Binder variants against the methicillin resistance regulatory protein MecI

Target sequence of MecI: MKIFDSELRVLNVLWEEQEIRASQVCKILEEKIGWNRNTTYTVIKKCIEKGYIERTEPHFICKILLSKEEVQKQSVSNLVEKFFDGSKSEFMKTFLEKQTFTQQEKDELKKMINEWN

Starting binder sequence: SEEKIKKLKELYEKYKDRFAELEKETGEEFFKNPEEFAAMSMGNPKKGNKFAEKLLKFLKKEGLKEEADDFIDVFYDNAPDVDVNLN

Backbone model:
């Protein structure tokens, strides 16, 4: 499953708002990233066609069908497959070595690893 | 599709008398019948967008917010898809 960046823009709105009119999605995306209505409705229709969101009538209500967690899982899996030959350990090593973490973030990561059986 | 065109014609019929003032002011012929009203979203995008903006300005001026939202949903649902960056 390939989820395009444009589609993620729409999904992010609906993960926050849950179930709103397409016209409200347009208003939010115009304010946040400057999309015009043609762009937003085109992407909404593509998301409906792919089954990421559901349309209900009478007011073109957009309902999110994908969980944010499911999309996160798929995106990370694709990245690991594409750039790390499916090696989760090589991905994690590179990520931890190349990223800057606050002390709070380091402490939280240590706790999660210590609790992992 | 025929159901989406039907909804545009219904919107036109519901508000055609109020559109008469806009038509008098602008001279726009596409307010004359529901078929031309419905076809604007499916035709020339540049003309369709100009029509949509004029109609939205009118509906908002008249305090018809829900009608403006209904129009926008149906109009752009019927509009041709535009190129979108897929990355």

Every binding outcome here comes from assessing the interface of a predicted structure, so structures and outcomes alike are computed, not measured.

1. What happens when the binder takes Asp69 to Ser, Asp73 to Leu, Asp77 to Tyr and Asp81 to His? Predicted binding is severely impaired, and the starting design remains the incumbent. Binder Asp69 rests against target Arg21 and Ser23, while the other three aspartates form salt bridges with target Arg21, Arg55 and Lys45, respectively. The candidate cannot be placed reliably, plausibly because it sheds so much negative charge opposite a basic surface.

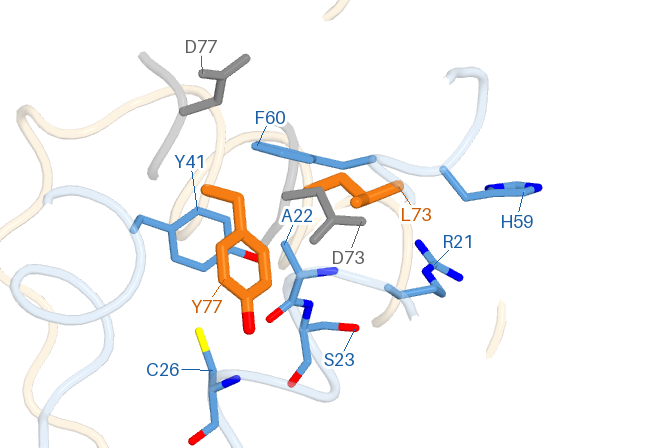
Asp73 to Leu and Asp77 to Tyr are laid onto the incumbent's pose, with old side chains gray, new ones orange and target residues, including Arg21, Tyr41 and Phe60, blue. Each close-up shows one of several predicted models, with close polar atoms joined by dashes; the description keeps to bonds found in a majority of the models.

2. How does the binder fare with Asn49 to Tyr and Asp73 to Ile? The pair is predicted to impair binding. Binder Asn49, in helix 3, only grazes target Asn38, whereas Asp73, in helix 4, pairs with target Arg21, hydrogen-bonds to target Tyr41 and the Ser23 backbone, and lies against target Phe60. Isoleucine cannot supply those polar bonds, which may explain why no dependable pose emerges.

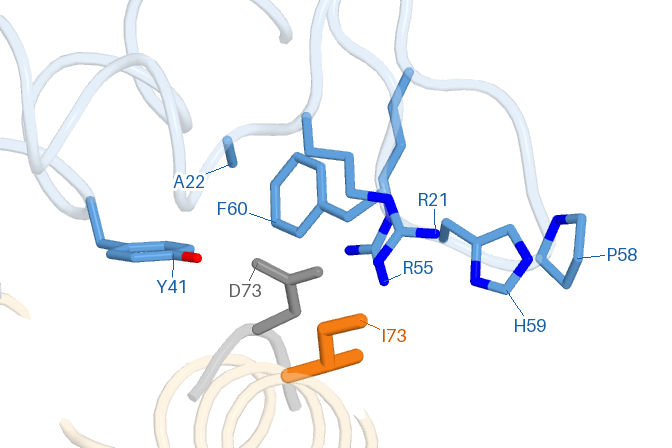
Asp73 to Ile is shown near target Arg21, Tyr41 and Phe60.

3. What about Asp73 to Glu with Val84 to Met? A large impairment of binding is predicted. Glutamate keeps the charge facing target Arg21 but reaches farther, and methionine lengthens a loop residue nestled against target Thr39, Thr42 and Val43. Either could fit poorly, but the candidate's placement is too uncertain to tell.

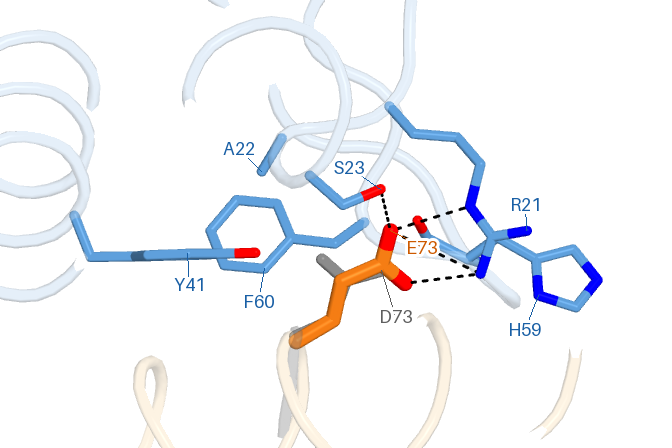
Asp73 to Glu appears beside target Arg21, Ser23 and Tyr41.

4. Where do Ile72 to Gln and Asp77 to Asn lead? They are predicted to improve binding, and this candidate becomes the incumbent. In helix 4, Gln72 keeps isoleucine's packing against target Arg37 and Tyr41, adds hydrogen bonds to both and reaches target Ser23. Binder Asn77 holds target Arg55 by a hydrogen bond in place of a salt bridge. Elsewhere, binder Leu56 meets target Arg37, and binder Lys4 no longer sits near the like charge of target Arg55. Glutamine's added bonds are a plausible cause, though neither replacement is tested alone.

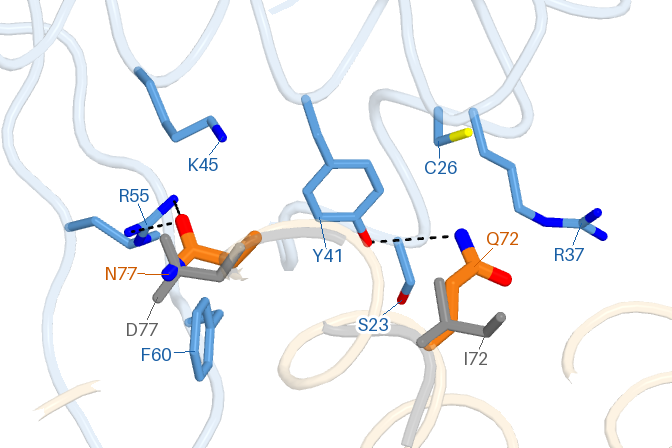
Ile72 to Gln and Asp77 to Asn are drawn with target Arg37, Tyr41 and Arg55.

5. What follows from Lys60 to Ala, Asp69 to Ala, Asp70 to Val and Asn87 to His? Modelled binding is greatly impaired. Removing binder Lys60 should ease repulsion from target Arg37, and the terminal Asn87 has little contact to lose. However, binder Asp69 hydrogen-bonds to target Ser23, and binder Asp70 pairs with target Arg21. Losing these polar groups may be why the candidate finds no convincing position.

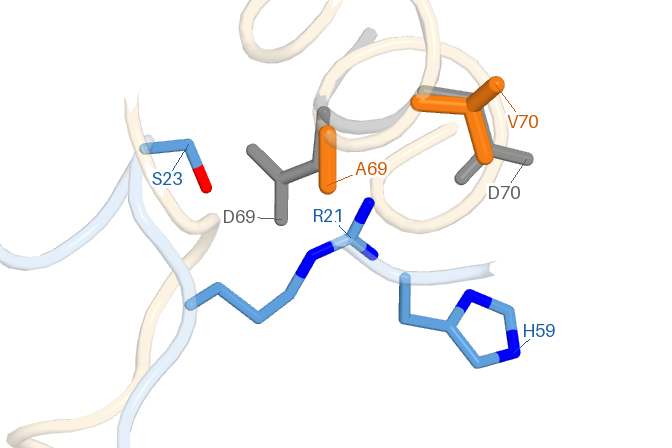
Asp69 to Ala and Asp70 to Val are overlaid on the incumbent's pose near target Arg21, Ser23 and His59.

6. How do Asp73 to Leu and Asn87 to Arg compare with the incumbent? They are expected to impair binding sharply. Leucine resembles aspartate in shape but can neither pair with target Arg21 nor hydrogen-bond to target Tyr41. With no trustworthy pose to inspect, this seems the likelier cause, since binder Asn87 merely brushes target Phe4 and Asp5.

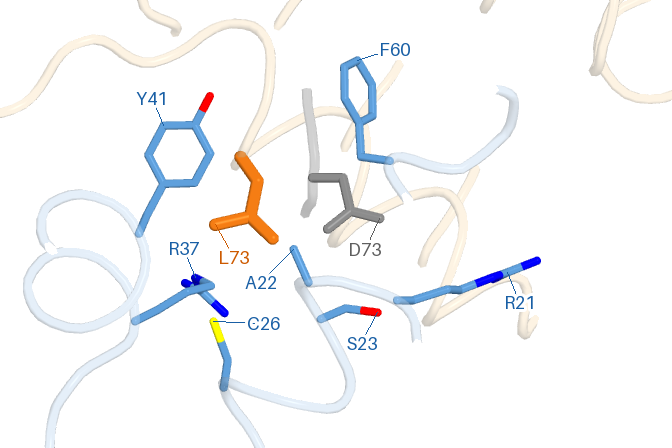
Asp73 to Leu is shown among target Arg21, Tyr41 and Phe60.

7. What is the effect of Glu53 to Arg, Gln72 to Tyr, Asn77 to Asp and Val84 to Ile? Together they heavily impair predicted binding. The binder's salt bridge from Glu53 to target Arg37 gives way to a like charge, while a bulky ring replaces the glutamine bonded to that same arginine. Both are reasonable suspects, but the pose is unresolved, and the effects of the restored aspartate and larger loop residue cannot be separated from theirs.

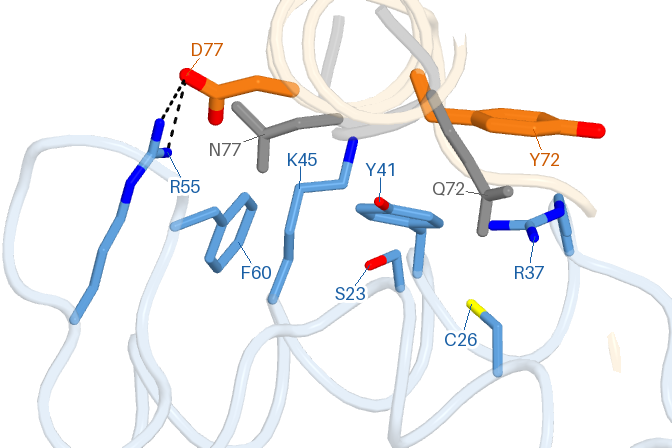
Gln72 to Tyr and Asn77 to Asp appear with target Arg37, Tyr41 and Arg55.

8. What comes of Val82 to Asp and Val84 to Ile in the binder's terminal loop? Binding is predicted to be impaired. Asp82 gains a hydrogen bond to target Thr39, but Ile84 lies against that threonine instead of target Thr42 and Val43. Binder Leu86 also leaves target Phe4, and binder Gln72 loses its hydrogen bond to target Tyr41. The new polar contact may not repay the disturbed loop packing.

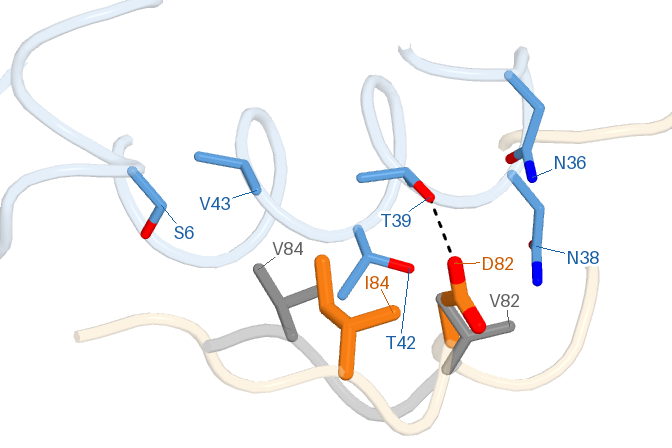
Val82 to Asp and Val84 to Ile are drawn beside target Thr39, Thr42 and Val43.

9. How does helix 4 respond to Gln72 to Met and Asp73 to Val? The prediction is for strongly impaired binding. Both new side chains are nonpolar, so they cannot reproduce the hydrogen bonds to target Arg37 and Tyr41 or the salt bridge to target Arg21. No reliable complex emerges, suggesting that packing alone is insufficient here.

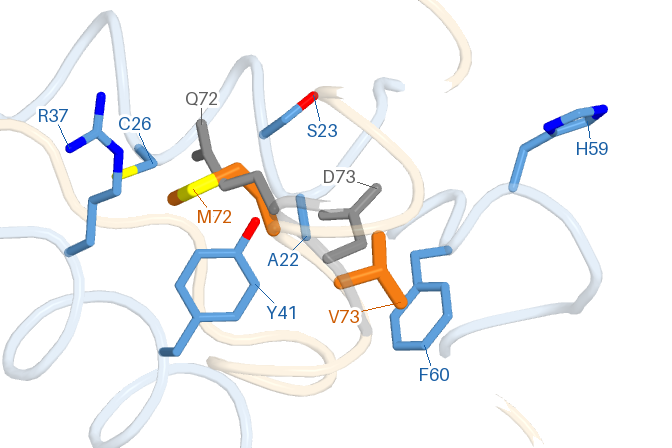
Gln72 to Met and Asp73 to Val are laid onto the incumbent's pose by target Arg37, Tyr41 and Phe60.

10. What do Asp70 to Gln and Leu86 to Ile bring? They impair computed binding by a wide margin. Glutamine removes a charge paired with target Arg21, and isoleucine shifts the branch point of a side chain resting on target Phe4 and Lys46. The lost salt bridge may matter, but the uncertain pose leaves the blame unassigned.

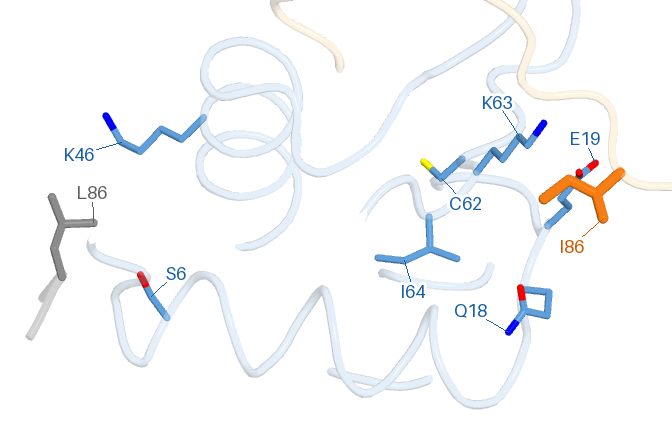
Leu86 to Ile is overlaid on the incumbent's pose with target Ser6, Lys46 and Ile64.

11. What if the binder carries Tyr76 to Asp and Asn77 to Trp? This is predicted to impair binding severely. Binder Tyr76 spreads across target Arg37, Asn38 and Tyr41, a surface too broad for aspartate to cover. Tryptophan may also crowd the site where binder Asn77 meets target Arg55 and Phe60, although there is no firm pose to confirm this.

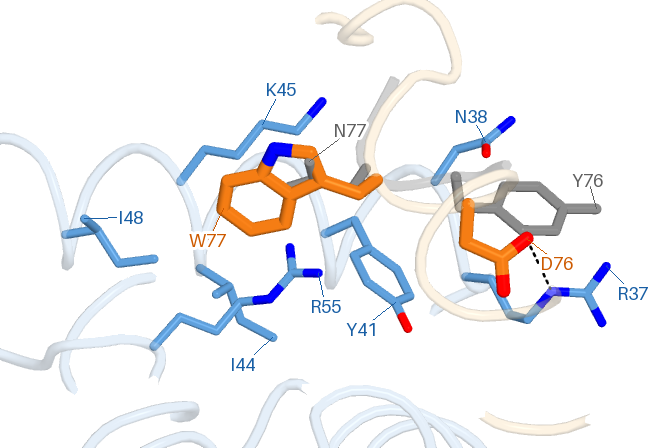
Tyr76 to Asp and Asn77 to Trp are shown with target Asn38, Tyr41 and Arg55.

12. How does a candidate with Met42 to Phe and Lys65 to Glu perform? Predicted binding improves, making it the new incumbent. Neither position, in helices 2 and 4 respectively, touches the target consistently before or after, though binder Glu53 gains packing against target Arg37. A more negative binder may suit this basic site, but direct contacts do not explain the result.

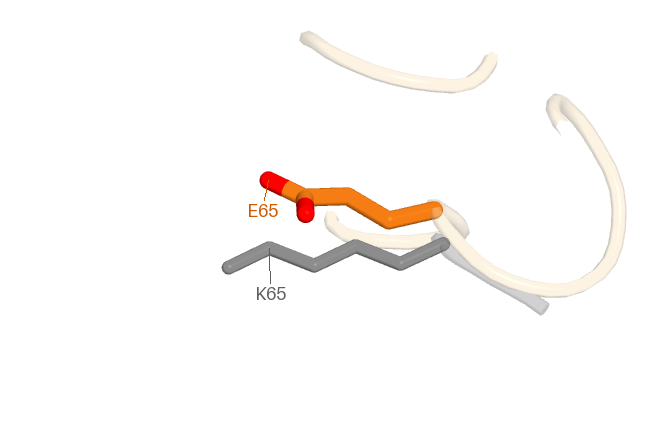
Lys65 to Glu is shown with no target residue near enough to draw.

13. What results from Asp73 to Gly with Tyr76 to Val? Expected binding is greatly impaired. Glycine deletes the side chain bonded to target Arg21 and Tyr41, while valine offers target Arg37, Asn38 and Tyr41 much less surface than tyrosine does. Glycine also tends to loosen helices, and any of these effects could account for the lack of a settled pose.

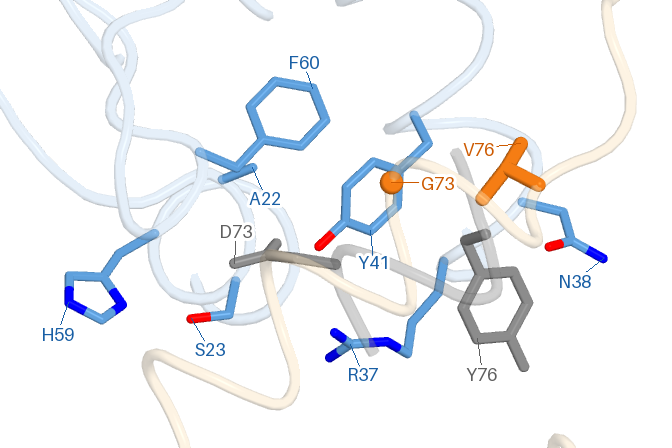
Asp73 to Gly and Tyr76 to Val appear near target Arg37, Tyr41 and Phe60.

14. Where do Glu66 to Arg and Val82 to Arg leave the binder? Its modelled binding is heavily impaired. In the incumbent, Glu66 of helix 4 forms a salt bridge with target Arg21, which the new arginine hardly contacts. Binder Arg82 still lies against target Asn38 but loses the backbone hydrogen bond there. Added positive charge probably suits this surface poorly.

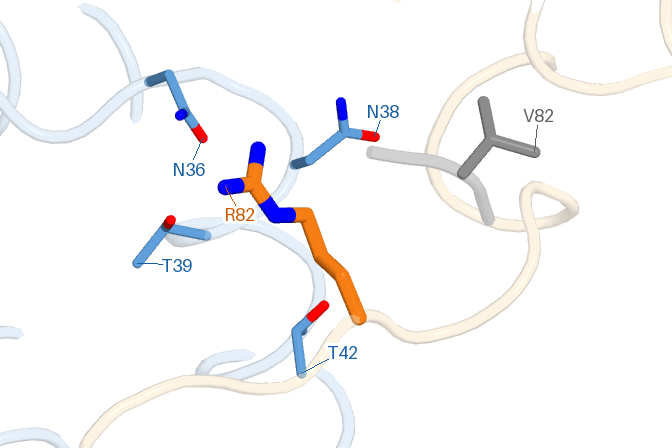
Val82 to Arg is drawn near target Asn38, Thr39 and Thr42, with the old binder laid onto the new pose.

15. And what of Lys60 to Trp with Glu66 to Gln? A large impairment of binding is computed. Tryptophan removes a like charge near target Arg37 but scarcely touches it, and glutamine gives up the salt bridge to target Arg21. Binder Glu53 also loses its packing against target Arg37. Like the previous candidate, this one suggests that the acid at binder position 66 matters, without isolating it.

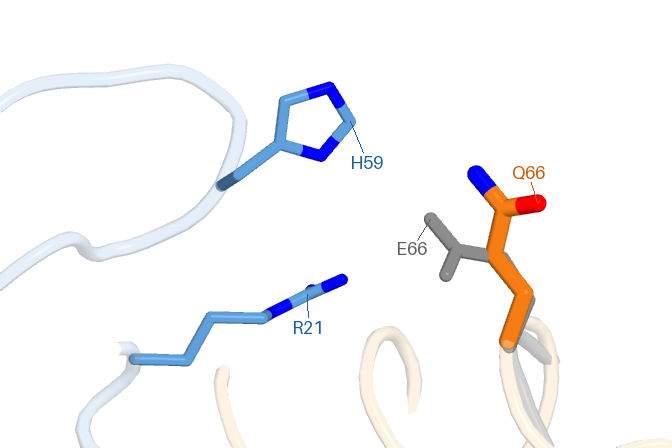
Glu66 to Gln is shown beside target Arg21 and His59.

16. What happens with Phe42 to Met, Lys60 to Glu, Asn77 to Asp and Val82 to Ile? The set is predicted to improve binding and is carried forward. Binder Glu60 turns repulsion from target Arg37 into a salt bridge, and binder Asp77 restores the one to target Arg55. In the loop, Ile82 extends its packing from target Asn38 to Thr39 and Thr42, while binder Met42 makes no lasting contact. Charge matching and fuller packing may both contribute. Binder Gln72 loses its hydrogen bond to target Tyr41, as in candidates 8, 14 and 15, so that bond seems dispensable.

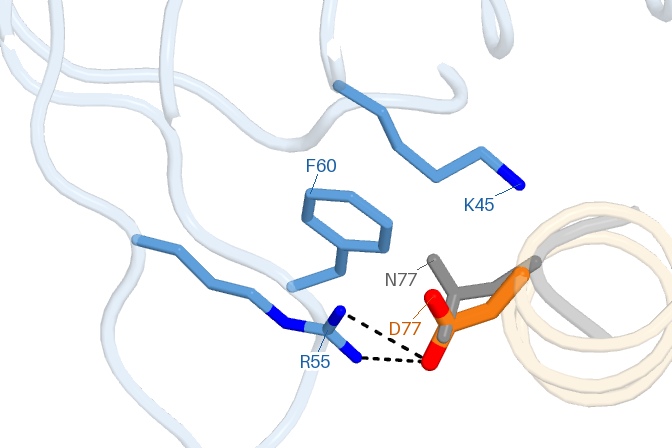
Asn77 to Asp appears with target Lys45, Arg55 and Phe60.

Candidate 16 is the best overall, with predicted binding far better than the starting design's. It differs from that design by Lys60 to Glu, Lys65 to Glu, Ile72 to Gln and Val82 to Ile.

Final binder sequence: SEEKIKKLKELYEKYKDRFAELEKETGEEFFKNPEEFAAMSMGNPKKGNKFAEKLLKFLEKEGLEEEADDFQDVFYDNAPDIDVNLN

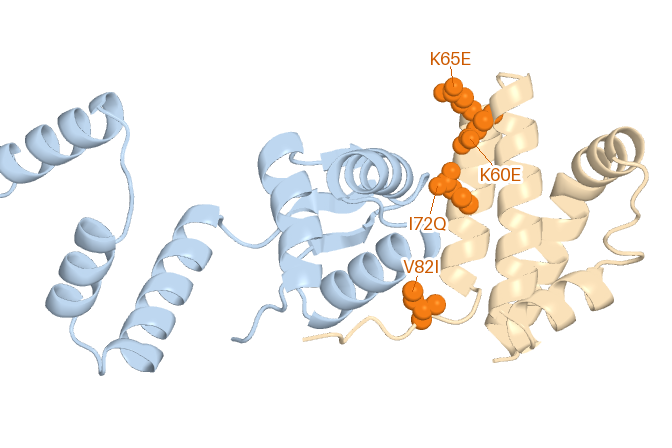
The whole final complex shows the target in pale blue, the binder in pale orange and the side chains that differ from the start as orange spheres.

Against MecI, the predictions favor an acidic binder face centred on helix 4. Binder Asp70 and Asp73 pair with target Arg21, binder Glu53 and Glu60 with target Arg37, binder Asp77 with target Arg55, and binder Asp69 and Asp81 with target Lys27 and Lys45, respectively. Among these charges, the favored binder has a hydrogen-bonding glutamine at 72, a broad aromatic ring at 76, and branched nonpolar side chains at 82 and 84 against target Thr42.

The predictions disfavor adding positive charge opposite the target's arginines, neutralizing binder Glu66 or Asp70, and shrinking binder Tyr76. Every candidate that replaces binder Asp73 fares worse, even with glutamate, so both length and charge may count there. Because replacements always come in groups, each of these preferences remains an inference.